The starting design is a nanobody, a single antibody domain of 126 residues, with no well-defined position on its target, a DUF1492 domain-containing protein from Eubacteriales. Every structure and outcome described here reflects how a prediction model sees the interface, and none comes from an experiment.

Target sequence: MTDKELSQQAKDYFAQIRKTDRLIQRLKGTVATLRSGLTSQSYELKPDKVQSSGAKNPLESTMIKILDLERQITARIDELATMRNDTFSMIKNVPDLDQQNILIGRYIQLKEWDDIAAELSFSPKWVLKLHGKALLEFYKGNQEFFEKRLKATCEG

Starting binder sequence: DVQLVESGGGLVQAGGSLRVSCAASGRTFSLLAMGWFRQAPGKEREFVAAIIWSTGSTYYADSVKGRFTISRDSAKNTVYLQMNSLKPEDTAVYYCAAINRRRPPPSSLIDEVDYWGQGTQVTVSS

Residues are numbered sequentially along each chain, not by an antibody scheme. All substitutions are in the binder's recognition loops, CDR1 to CDR3, and each trial is compared with the parent sequence, the best design up to that point.

## Trial 1: position 32

Leu32→Tyr, in CDR1, is predicted to destabilize the complex and is discarded. An aliphatic side chain gives way to a larger aromatic one, but neither version is placed reliably on the target, so contacts cannot explain the loss.

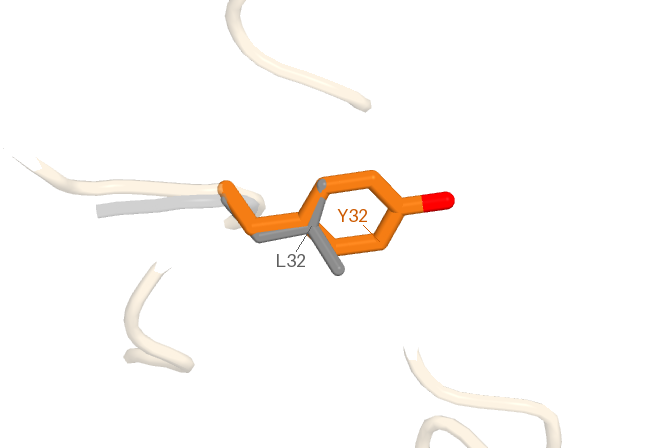
Leu32→Tyr, with the old binder laid onto the new pose, the old side chain gray and the new one orange; target residues, otherwise blue, are too distant to be drawn. The close-ups each come from a single predicted structure, whose polar contacts are dashed; only those that persist from model to model count as bonds in the text.

## Trial 2: position 57

With Ser57→Thr, in CDR2, predicted stability is essentially unchanged. Threonine keeps the hydroxyl and adds a methyl group. The binder's position remains uncertain, and serine stays.

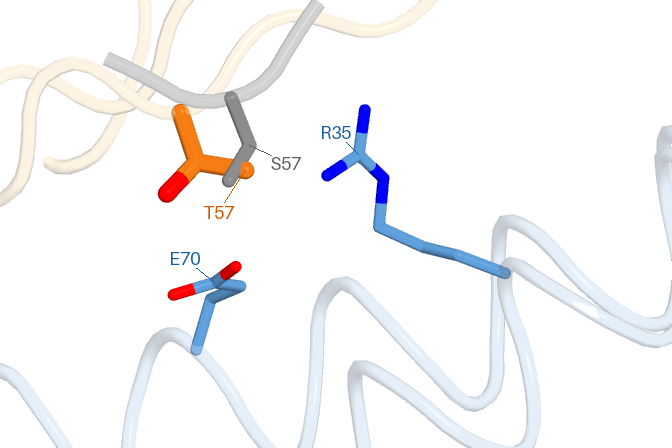
Ser57→Thr, with target Arg35 and Glu70.

## Trial 3: positions 54 and 108

Ser54→Thr/Ser108→Pro makes little difference to predicted stability and is not kept. The pair adds a branched side chain to CDR2 and a backbone constraint to CDR3, without settling the binder on the target.

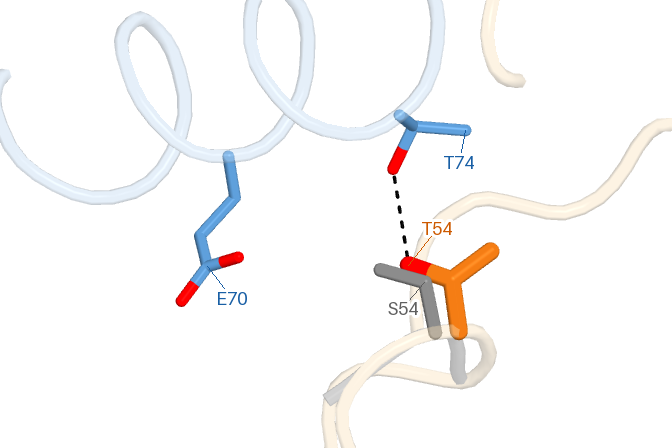
Ser54→Thr, with target Glu70 and Thr74.

## Trial 4: positions 103 and 109

The CDR3 pair Arg103→Gly/Leu109→Met is predicted to be about neutral, and the parent sequence stands. A positive charge is removed and one hydrophobic residue replaces another. With no defined interface before or after, this says little about either position.

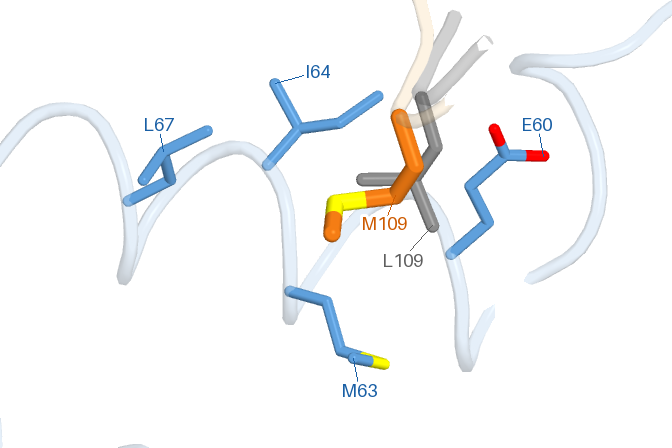
Leu109→Met, with target Glu60, Met63, Ile64 and Leu67.

## Trial 5: positions 32 and 52

Leu32→Trp/Ile52→Leu is predicted to destabilize the complex and is dropped. As in trial 1, an aromatic ring at position 32 accompanies a loss. The altered branching at position 52 could also be responsible, however, and there is no dependable pose to distinguish the two.

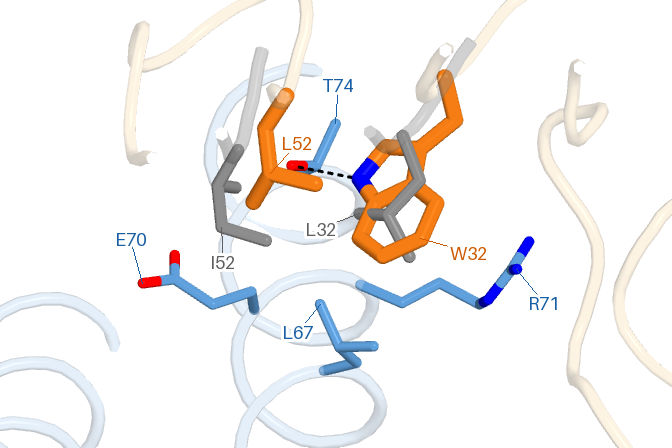
Leu32→Trp/Ile52→Leu, with target Leu67, Glu70, Arg71 and Thr74.

## Trial 6: position 57

Ser57→Asp is predicted to stabilize the complex greatly, and this variant becomes the parent sequence. The binder now takes up a defined position on a helical surface of the target, where its Asp57 rests against target Arg35 and forms a salt bridge with it. The carboxylate also lies near target Glu70, a potentially repulsive neighbor. Since threonine made no difference here, the negative charge probably supplies an anchor that a hydroxyl cannot.

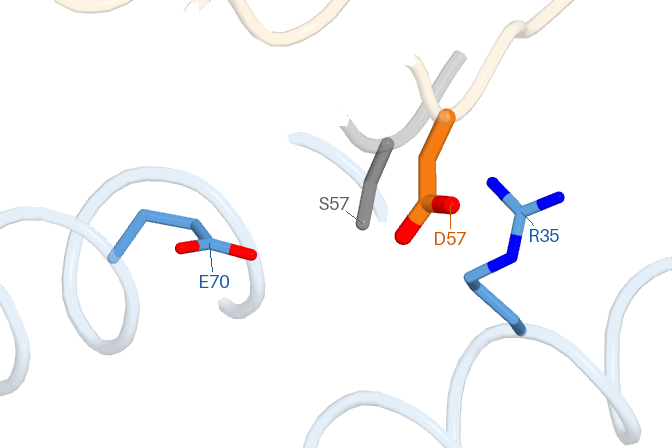
Ser57→Asp, with target Arg35 and Glu70.

## Trial 7: position 52

Introducing Ile52→Arg in CDR2 is predicted to destabilize the complex severely, so isoleucine is retained. Binder Ile52 lies against target Glu70, whereas the arginine variant has no reliable placement. Although arginine might in principle pair with glutamate, the result suggests that this site needs a compact packing surface and cannot accommodate a long, charged chain.

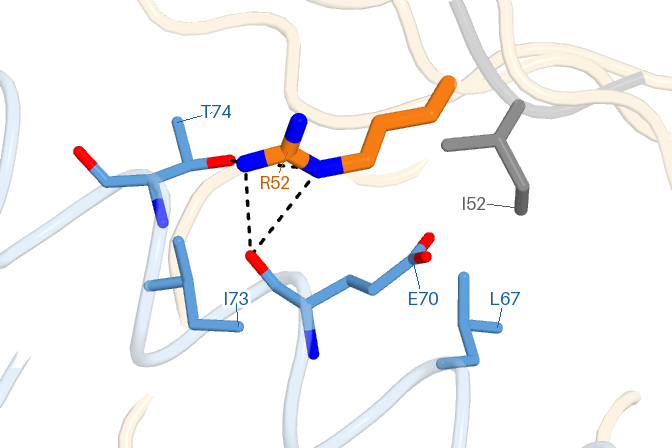
Ile52→Arg, with target Leu67, Glu70, Ile73 and Thr74.

## Trial 8: positions 101 and 106

Arg101→Lys/Pro106→Ala, in CDR3, is predicted to stabilize the complex, and both substitutions are carried forward. Their own contacts hardly change: lysine meets target Thr74 as arginine did, and alanine, like proline, only grazes target Ile64. Elsewhere in the loop, binder Arg103 comes to lie against target Arg71. A small rearrangement of CDR3 may explain the gain, which cannot be assigned to either substitution alone.

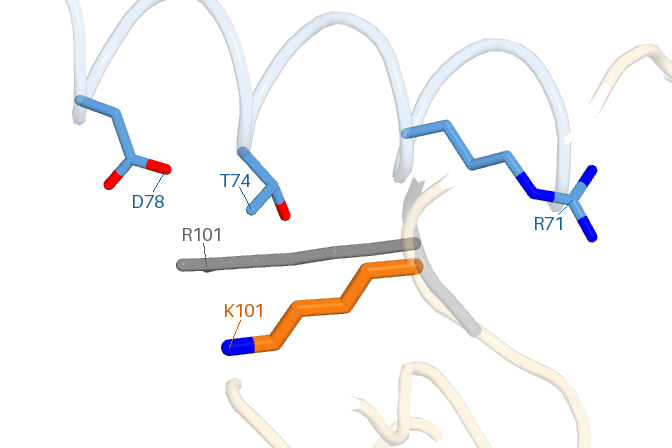
Arg101→Lys, with target Arg71, Thr74 and Asp78.

## Trial 9: position 100

Asn100→Asp leaves predicted stability about where it was and is not adopted. Binder Asn100 makes a backbone hydrogen bond to target Arg71, which aspartate scarcely reaches. Meanwhile, binder Arg103 gains a backbone hydrogen bond to that arginine, losing both its packing and its close approach of like charges there. These changes plausibly cancel.

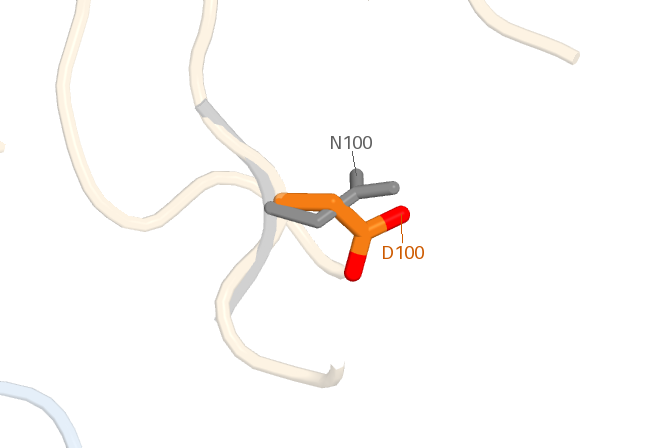
Asn100→Asp, with no target residue near enough to be drawn.

## Trial 10: position 57

The reversion Asp57→Ser is predicted to destabilize the complex, and aspartate remains. Serine still touches target Arg35, but the salt bridge disappears, along with the unfavorable charge pairing with target Glu70. In agreement with trial 6, the attraction appears to outweigh the repulsion.

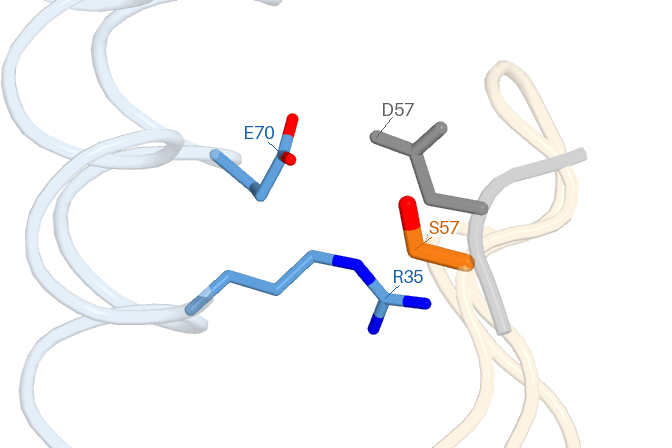
Asp57→Ser, with target Arg35 and Glu70.

## Trial 11: position 109

Leu109→Ala, in CDR3, is predicted to destabilize the complex and is set aside. Alanine preserves both the packing against target Glu60 and the backbone hydrogen bond to it, but no longer reaches target Met63. The likely cost is the lost hydrophobic contact between leucine and methionine.

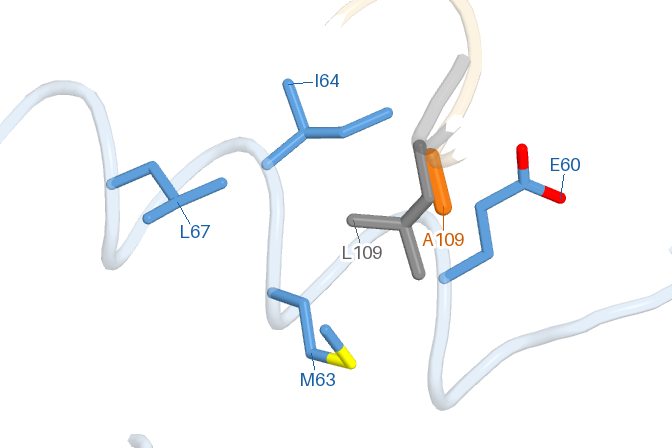
Leu109→Ala, with target Glu60, Met63, Ile64 and Leu67.

## Trial 12: positions 32 and 59

For Leu32→Glu/Tyr59→His, the prediction is a large destabilization, and the pair is rejected. In the parent sequence, Leu32 sits against target Leu67, Glu70 and Arg71. Binder Tyr59 hydrogen-bonds to target Arg35 and packs against target Arg35, Leu38, Met63 and Ile66. The variant loses its defined pose. Glutamate may be repelled by target Glu70, and histidine may cover the nonpolar patch poorly, but their effects cannot be separated.

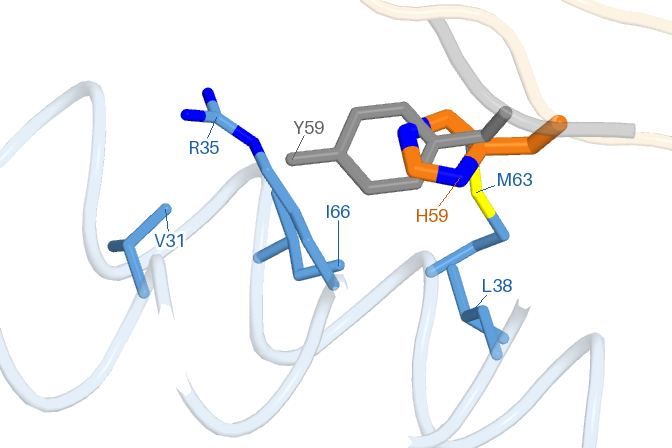
Tyr59→His, with target Val31, Arg35, Leu38, Met63 and Ile66.

## Trial 13: position 32

Leu32→Lys is predicted to destabilize the complex, so leucine stays. Lysine keeps contact with target Arg71 but not with target Leu67 or Glu70. CDR3 is affected too: binder Asn100 loses its backbone hydrogen bond to target Arg71, and binder Lys101 leaves target Thr74. A new hydrogen bond from binder Ser54 to target Glu70 and the separation of the charges on binder Arg103 and target Arg71 apparently do not compensate. Together, the variants at position 32 suggest a preference for a medium-sized aliphatic side chain.

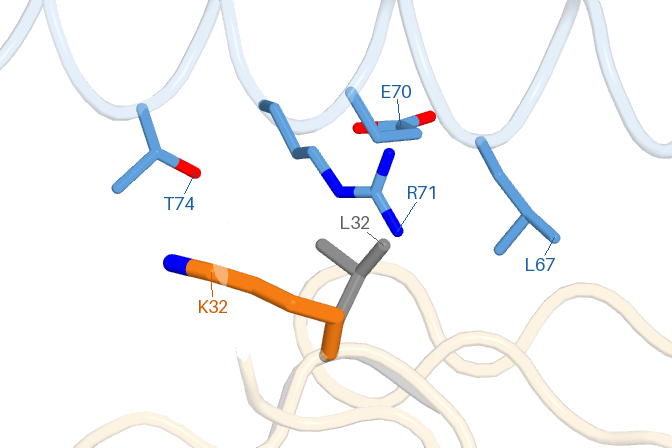
Leu32→Lys, with target Leu67, Glu70, Arg71 and Thr74.

## Trial 14: position 108

Ser108→Val is predicted neither to stabilize nor to destabilize the complex appreciably, and serine is kept. Serine brushes target Glu60 and Ile64, and valine only the latter. The neighboring binder Leu109 loses its backbone hydrogen bond to target Glu60 at no evident cost. Read alongside trial 11, this suggests that the leucine side chain matters more than that bond.

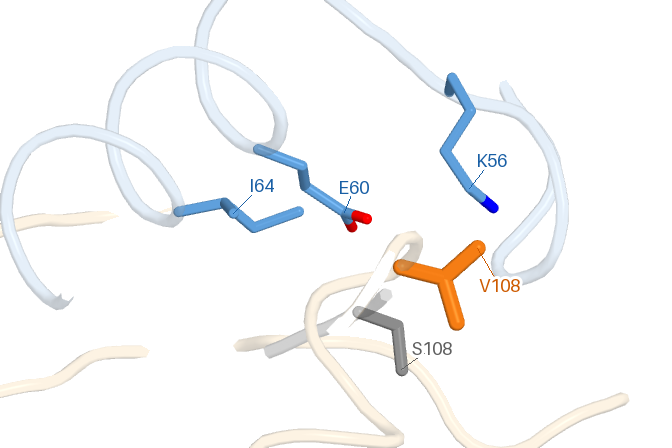
Ser108→Val, with target Lys56, Glu60 and Ile64.

## Trial 15: position 54

Ser54→Arg, in CDR2, is predicted to stabilize the complex and enters the parent sequence. Serine has no consistent partner, whereas arginine reaches target Lys28 and Ile73 and forms a salt bridge with target Glu70. The close approach of binder Asp57 to that glutamate also disappears. Added packing and better charge pairing probably outweigh the cost of placing a positive group near target Lys28.

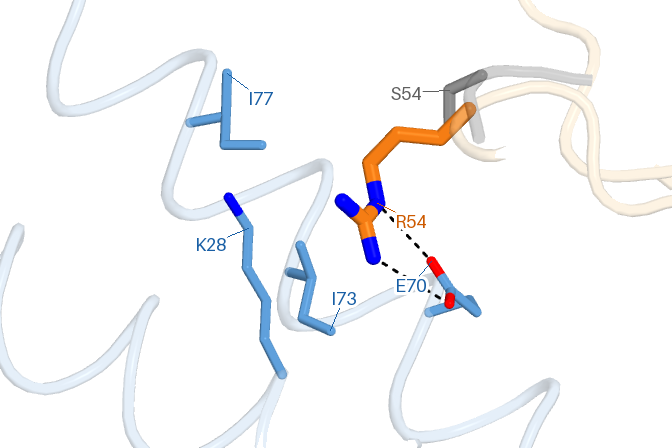
Ser54→Arg, with target Lys28, Glu70, Ile73 and Ile77.

## Trial 16: position 102

The charge reversal Arg102→Asp has no appreciable effect on predicted stability and is not carried forward. Neither residue maintains contact with the target, which probably explains the tolerance at this CDR3 position.

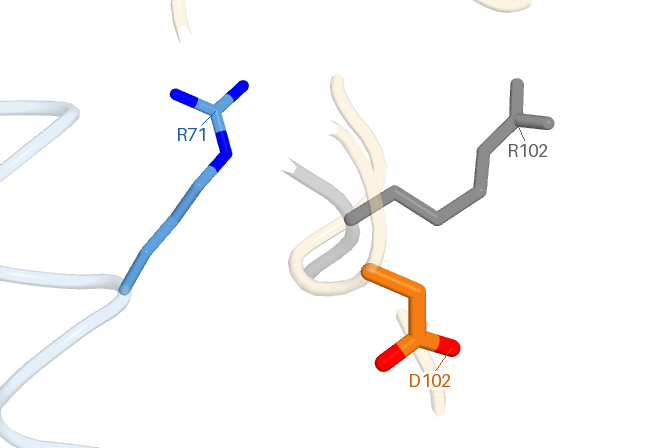
Arg102→Asp, with target Arg71.

## Trial 17: position 59

Tyr59→Lys, in CDR2, is predicted to destabilize the complex, and tyrosine is retained. Lysine still reaches target Leu38 and Met63, but loses the packing against target Arg35 and Ile66. In place of the hydrogen bond to that arginine, it brings a like charge close. The site seems to suit a broad, uncharged ring with a polar tip.

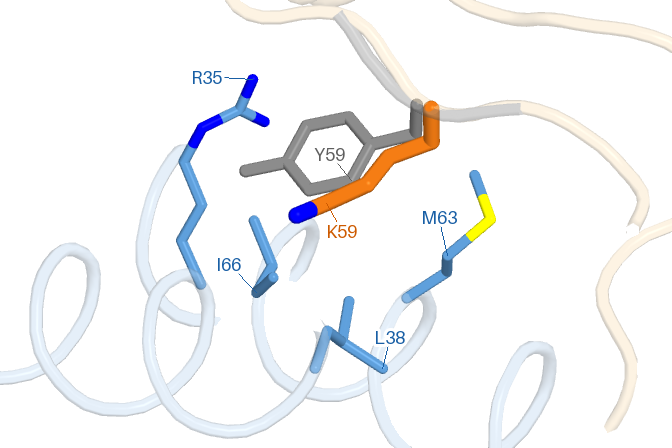
Tyr59→Lys, with target Arg35, Leu38, Met63 and Ile66.

## The final design and the target's preferences

The best design is that of trial 15, carrying Ser54→Arg/Ser57→Asp/Arg101→Lys/Pro106→Ala. Together, these substitutions are predicted to stabilize the complex greatly relative to the start, although the interface is modelled with only moderate confidence.

Final binder sequence: DVQLVESGGGLVQAGGSLRVSCAASGRTFSLLAMGWFRQAPGKEREFVAAIIWRTGDTYYADSVKGRFTISRDSAKNTVYLQMNSLKPEDTAVYYCAAINKRRPPASSLIDEVDYWGQGTQVTVSS

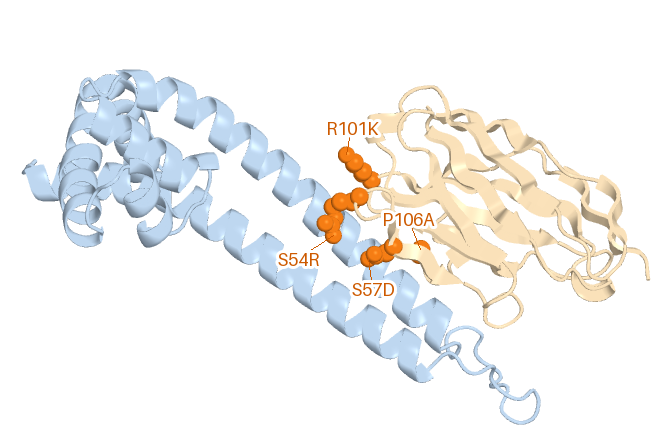
The whole final complex, with the target pale blue, the binder pale orange and the side chains that differ from the start as orange spheres.

The predictions favor a binder that pairs with the charges on the target's helices while covering the nonpolar surface around them. In CDR2, this means an acidic residue at position 57, beside target Arg35, and a long basic residue at position 54, reaching target Glu70. Binder Asp57 gives the largest gain of any trial, though in the final model it packs against target Arg35 without a clear salt bridge.

For packing, the favored binder residues are leucine at 32 against target Leu67, Glu70 and Arg71, isoleucine at 52 against target Glu70, and tyrosine at 59 across target Arg35, Leu38, Met63 and Ile66. Position 109 appears to need a hydrophobic chain long enough to reach target Met63. Binder Lys101, which meets target Thr74, is supported only in combination with binder Ala106. Other contacts remain untested by substitution: the binder's framework Phe47 lies against target Leu59 and Met63, its Ile99 and Glu112 touch target Leu67, and its Glu112 also forms a salt bridge with target Arg71.

The predictions disfavor charged residues at binder positions 32, 52 and 59, aromatic bulk at 32, truncation at 109 and removal of the charge at 57, while positions 100, 102 and 108 tolerate the substitutions tried. A nearby opposite charge is not sufficient reason to add a charged residue. Arginine near target Glu70 is favored at binder position 54, where it creates new contacts, and strongly disfavored at 52, where it replaces a side chain already packed against the target.